Engineer: The target is a RelE/ParE family toxin of a type II toxin-antitoxin system, from unclassified Elusimicrobiota: MWAIEYVHEAVKQLKSLPASDRRKVITKLEKTAETENPTLFPHVNFLAGKLKGFYRLRVSNIRVIFQMEHGSRTITVFTVLHRKNAYRKK

The starting antibody Fv, with heavy (HC) and light (LC) chains each numbered sequentially, is: VH: EVKLEESGGGLVQPGGSMKLSCVASGISIDFYRMSWVRQSPEKGLEWVAEIRSEVYNYATHYAASVKGRFTISRDDSKSSVYLQMNNLRPEDTGIYYCTTRTGSFSHPIYWGQGTSLTVSS VL: DIVLTQSPASLAVSLGQRATISCRASESLLYKGVNLLNWFQQRPGQPPKLLIYAASNLASGVPARFSGSGSGTDFSLNIHPMEEDDTAMYFCQQNYKLPWTFGGGTKLEIK

Analyst: All structures and binding changes here are computed, not measured.

Engineer: With HC Y32F and HC S104Q, is binding tightened or loosened?

Analyst: Greatly loosened, the prediction says. Y32 in CDR-H1 rests against target Y6, and S104 in CDR-H3 grazes target E34. The mutant has no reliable pose, so its contacts cannot tell us which mutation is responsible.

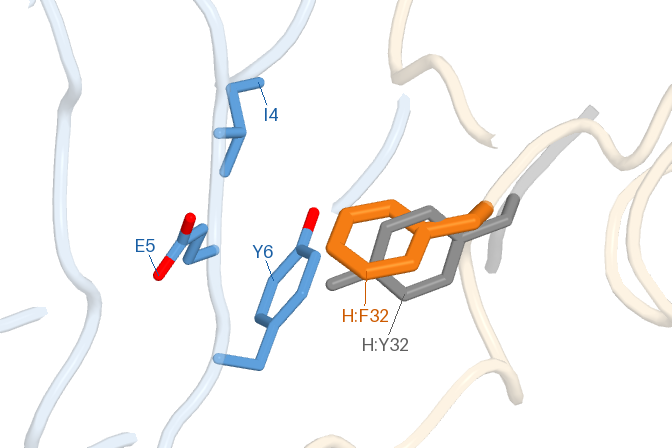
HC Y32F near target I4, E5 and Y6, with the old side chain gray, the new one orange and target residues blue. Throughout, dashed lines are the polar contacts of just the one model drawn; the text goes by what most predictions agree on, which may be fewer bonds.

Engineer: I'm tempted to drop HC H107R from the panel. Would that mean missing a better binder?

Analyst: Yes, it is predicted to bind better and becomes the reference. The CDR-H3 histidine only brushes target A3, whereas arginine hydrogen-bonds to the backbone of target S72. Its longer reach probably makes that possible.

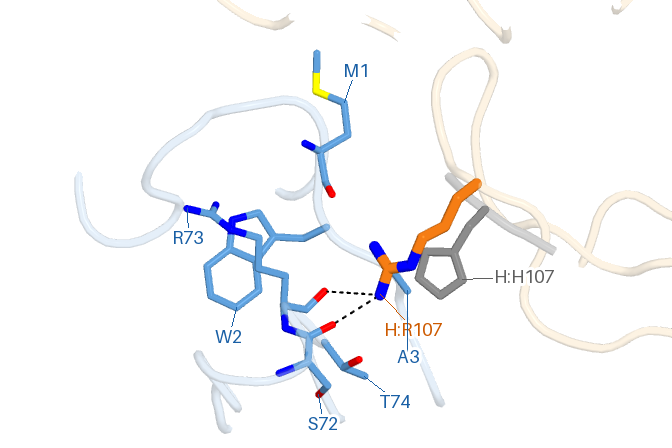
HC H107R near target A3 and S72.

Engineer: Does the HC D30Y, HC E54Q mutant gain or lose affinity against the reference?

Analyst: It loses predicted affinity, so the reference stays. D30 in CDR-H1 forms a salt bridge with target K15, and E54 in CDR-H2 with target R22. Tyrosine keeps only the packing on K15, and glutamine hydrogen-bonds to R22. These basic residues seem to prefer acidic partners, though the two effects are inseparable.

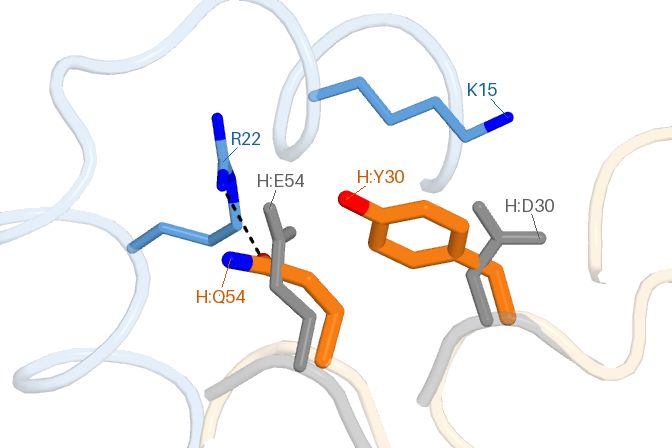
HC D30Y and E54Q with target K15 and R22.

Engineer: What is the expected outcome of HC Y32T with LC V34L?

Analyst: Probably diminished binding, and neither is kept. In this reference, Y32 hydrogen-bonds to the target I4 backbone, while threonine, perhaps too short, makes no lasting contact. LC position 34, in CDR-L1, sits against target M1 with either side chain.

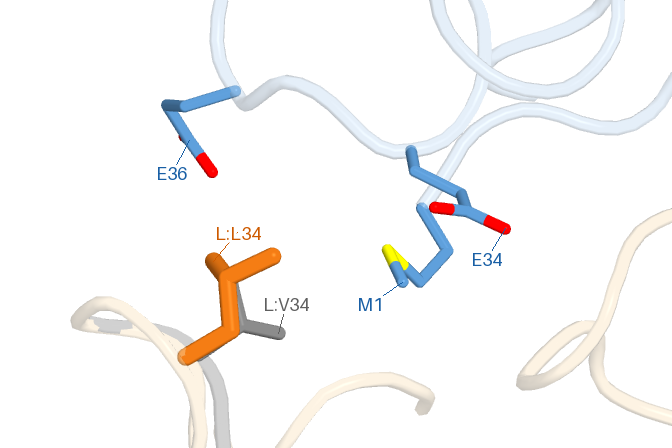
LC V34L near target M1 and E34.

Engineer: Do HC F31L and HC S104G tighten or loosen binding?

Analyst: They loosen it sharply in the model and are discarded. F31 in CDR-H1 nestles among target Y6, V11, L14, R22 and I26, while S104 hardly meets target E34. Leucine may underfill that largely hydrophobic patch and glycine may make CDR-H3 floppier, but no dependable pose emerges to check either idea.

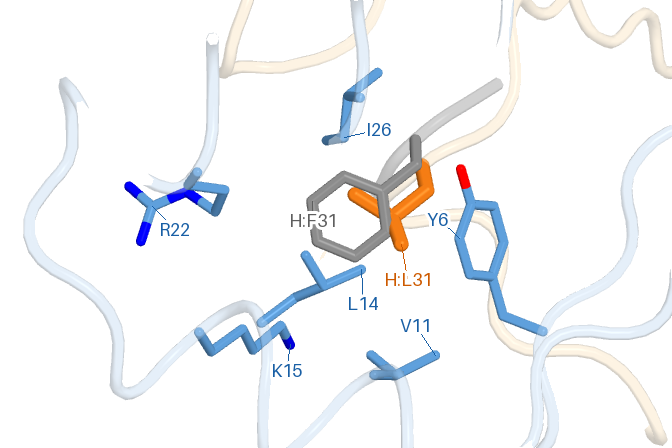
HC F31L among target Y6, V11, L14, R22 and I26.

Engineer: Would dropping HC F31W with LC N57I mean missing a better binder?

Analyst: No, drop it; predicted binding falls steeply. Tryptophan trades target V11 for K15, and HC D30 stops packing on that lysine, suggesting the larger ring crowds its neighbor. In CDR-L2, isoleucine leans on target R73, which asparagine only skims. Either mutation could contribute to the decline.

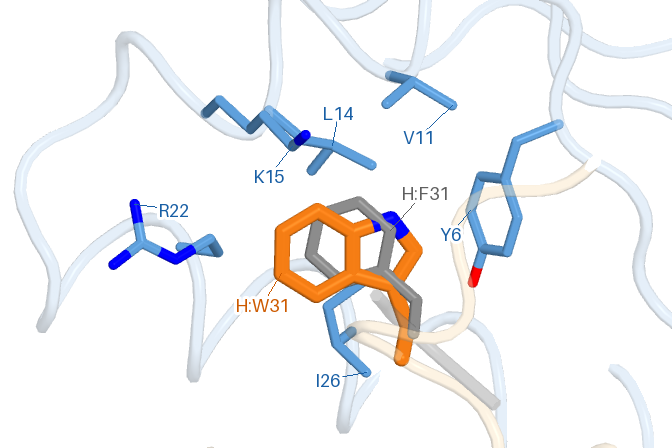
HC F31W near target V11, L14 and K15.

Engineer: Does HC F105Y with LC V34Q gain or lose affinity?

Analyst: It gains predicted affinity, and both carry forward. The CDR-H3 ring moves from target E34 to M1. Glutamine keeps valine's contact with M1 and adds hydrogen bonds to the M1 and E34 backbones, which valine's side chain cannot make. LC K32 also gains a salt bridge with target E34, and LC L36 settles against M1. The credit belongs to the pair.

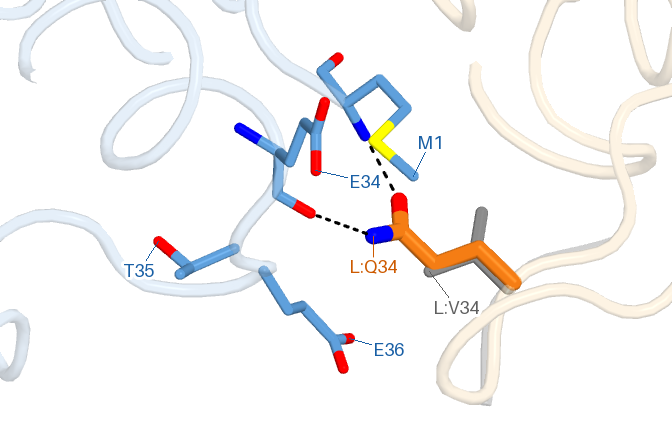
LC V34Q with target M1 and E34.

Engineer: What should we expect from HC S28T with HC Y56H?

Analyst: Probably much weaker binding, so the reference stands. Threonine in CDR-H1 contacts target V11 just as serine does. Histidine in CDR-H2 retains tyrosine's hydrogen bond to target E30 but loses the packing, while HC T102 gains a bond to the target I4 backbone. The smaller ring may matter, but these shifts hardly explain so large a decline.

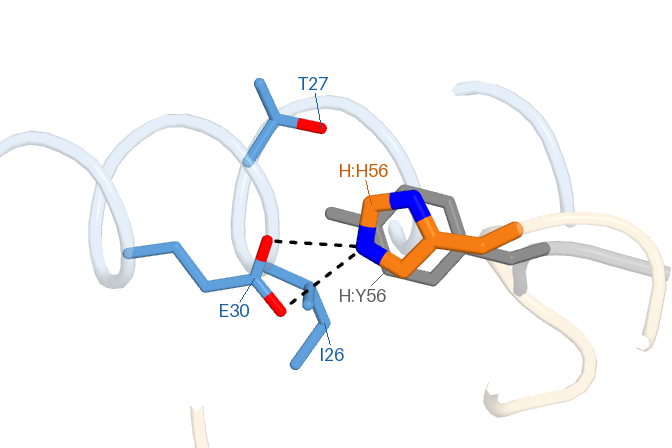
HC Y56H near target T27 and E30.

Engineer: With HC T102S, is binding tightened or loosened?

Analyst: Tightened, by the look of the prediction, giving a new reference. Threonine here in CDR-H3 lies against target I4. Serine does too, and also hydrogen-bonds to its backbone. Threonine makes that bond in some designs, so shedding the methyl may simply make it easier to form.

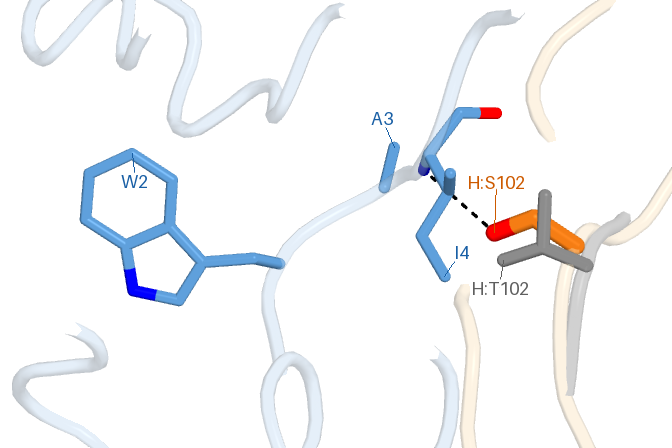
HC T102S beside target I4.

Engineer: I'm tempted to drop HC F31L with HC Y105F. Would I miss a better binder?

Analyst: No, computed binding is far poorer. Leucine still reaches target Y6, V11 and I26 but loses L14 and R22. Position 105 contacts target M1 and E34 with either ring. That points toward an underfilled patch around position 31, without isolating it.

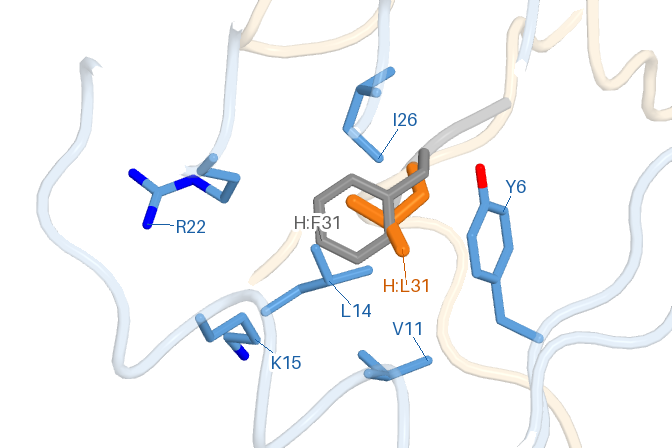
HC F31L among target Y6, V11, L14, R22 and I26.

Engineer: Is affinity gained or lost with HC R33Y and HC I109Q?

Analyst: Gained, in the model, and both join the reference. In CDR-H1, arginine's salt bridge to target E30 gives way to a tyrosine that both hydrogen-bonds to it and packs against it. In CDR-H3, glutamine preserves isoleucine's contact with target A3 and adds a bond to the I4 backbone. LC Y31 also gains a hydrogen bond to target E34. Together these apparently outweigh the lost charge pair.

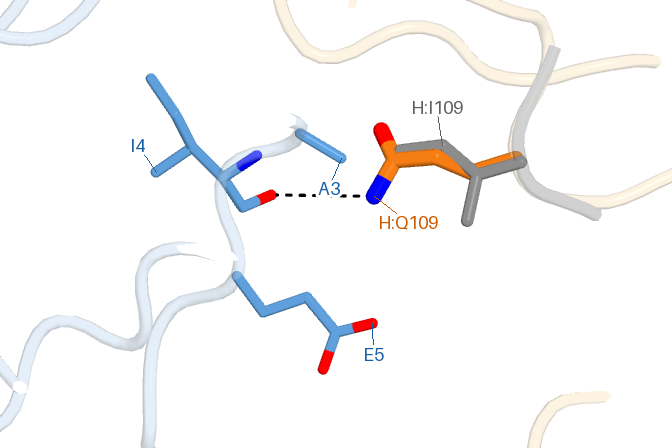
HC I109Q along target A3, I4 and E5.

Engineer: What is the expected outcome of HC F31D?

Analyst: Probably a severe loss of binding, with no trustworthy pose, so F31 stays. This lone mutation shows that the position matters. A short, charged aspartate is presumably a poor substitute for a ring covering target Y6, V11, L14 and I26, even with R22 nearby.

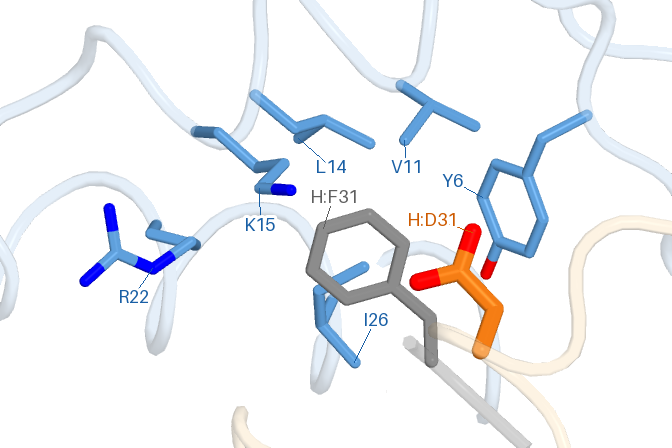
HC F31D laid onto the earlier design's pose, near target Y6, V11, L14, R22 and I26.

Engineer: Does HC S106K tighten or loosen binding?

Analyst: It loosens predicted binding substantially and is set aside. The CDR-H3 serine just grazes target W2. Lysine lies against target M1, but HC Y33 loses its hold on target E30, and HC V55 leaves target R22. The longer side chain may shift how the antibody sits.

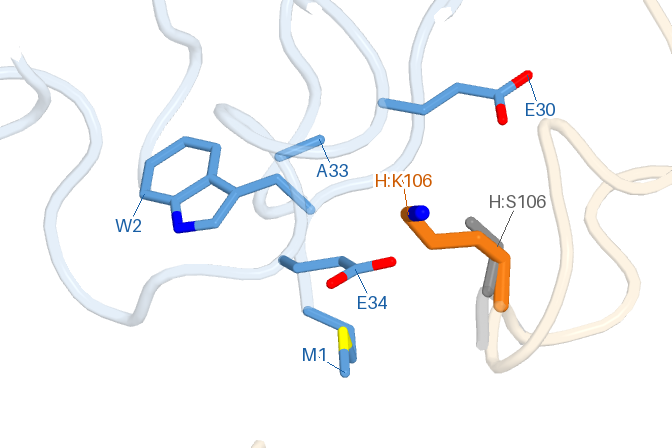
HC S106K near target M1, W2 and E30.

Engineer: If I drop HC D30R with LC G33N, am I missing a better binder?

Analyst: No, predicted binding declines, and neither is kept. Arginine packs against target K15 but replaces aspartate's salt bridge with neighboring positive charges, a likely penalty. LC position 33 makes no consistent target contact either way.

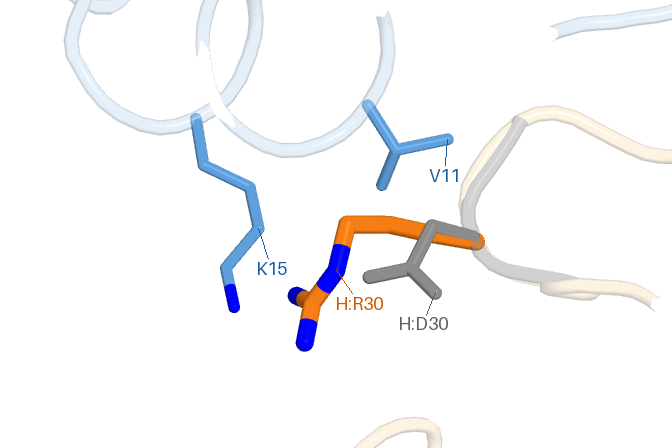
HC D30R beside target K15.

Engineer: Does HC S106R gain or lose affinity against the reference?

Analyst: It loses a great deal of predicted affinity, so S106 stays. Like lysine, arginine exchanges serine's light touch on target W2 for M1. HC S104 picks up target W2 and E30, and HC Y105 picks up A3, but HC Y33 again loses E30, and HC R107 loses its bond to target S72. Long, positive side chains here seem to disrupt more than they add.

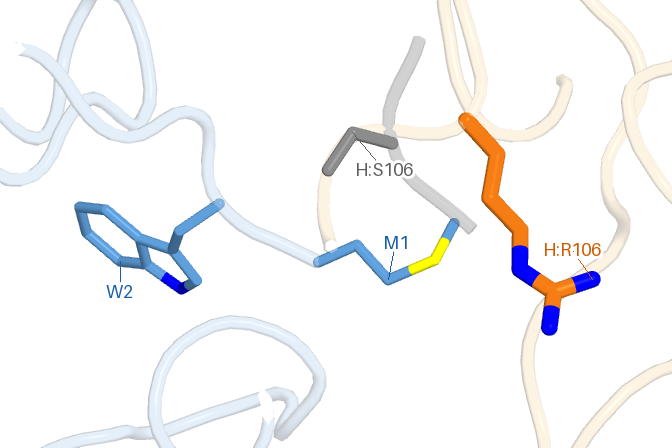
HC S106R near target M1 and W2.

Engineer: What is the expected outcome of HC Y32R with HC S104E?

Analyst: Probably improved binding, and both are adopted. Position 32 exchanges its bond to the target I4 backbone for a salt bridge with E5, and HC Q109 gains a hydrogen bond to E5 too. Position 104 scarcely meets target E30 before or after, so arginine is the likelier, though unproven, contributor.

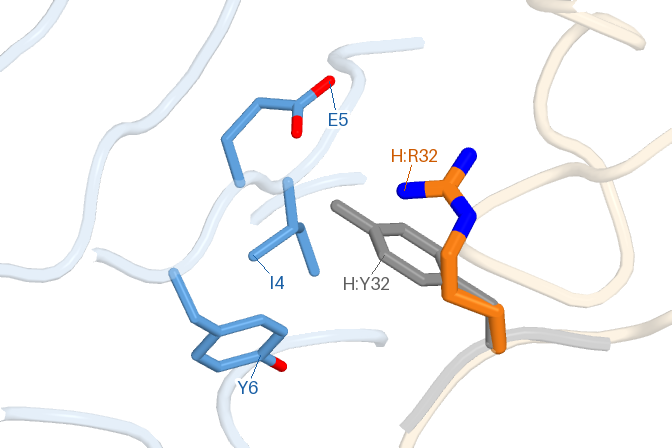
HC Y32R near target I4, E5 and Y6.

Engineer: With HC Y56S and LC L58I, is binding tightened or loosened?

Analyst: Loosened, as modelled, so the reference holds. Tyrosine covers target T27 and E30 and hydrogen-bonds to E30. Serine seems too short to keep those contacts, and HC Y33 also loses its packing on E30. LC position 58, in CDR-L2, only brushes target G71 in both forms.

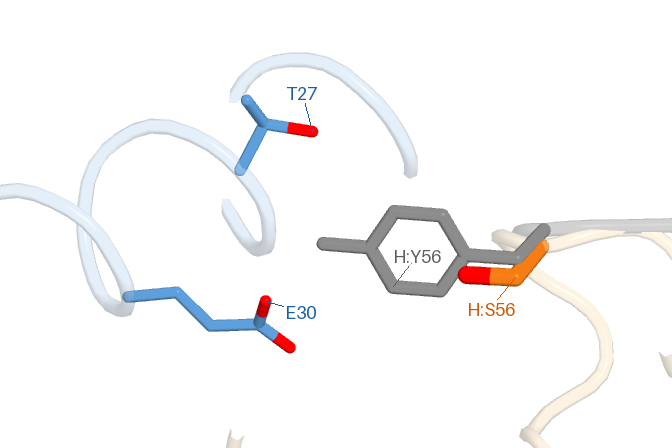
HC Y56S near target T27 and E30.

Engineer: Which design is best overall, and what does this target want?

Analyst: The best carries HC Y32R, R33Y, T102S, S104E, F105Y, H107R and I109Q, plus LC V34Q. It has a confident interface and is predicted to bind far better than the start: VH: EVKLEESGGGLVQPGGSMKLSCVASGISIDFRYMSWVRQSPEKGLEWVAEIRSEVYNYATHYAASVKGRFTISRDDSKSSVYLQMNNLRPEDTGIYYCTTRSGEYSRPQYWGQGTSLTVSS VL: DIVLTQSPASLAVSLGQRATISCRASESLLYKGQNLLNWFQQRPGQPPKLLIYAASNLASGVPARFSGSGSGTDFSLNIHPMEEDDTAMYFCQQNYKLPWTFGGGTKLEIK

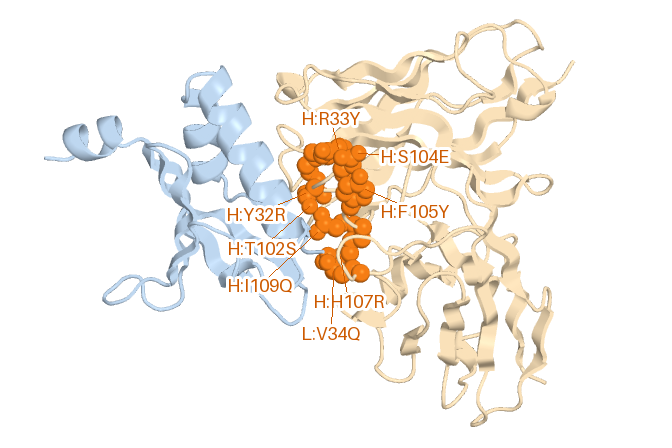
The final complex, with the target pale blue, the binder pale orange and changed side chains as orange spheres.

Analyst: The predictions favor phenylalanine at HC 31 in the target's hydrophobic patch, and tyrosines at HC 33 and 56 against target E30. They favor complementary charges, with HC D30, E54 and R32 facing target K15, R22 and E5. HC S102, HC R107 and LC Q34 supply hydrogen bonds to the target backbone, while HC Y105 and CDR-L1 surround target M1 and E34. Several of these preferences rest on paired mutations. The predictions argue against resizing or charging HC 31, shrinking HC 56, placing positive charge beside target K15, and putting long basic side chains at HC 106.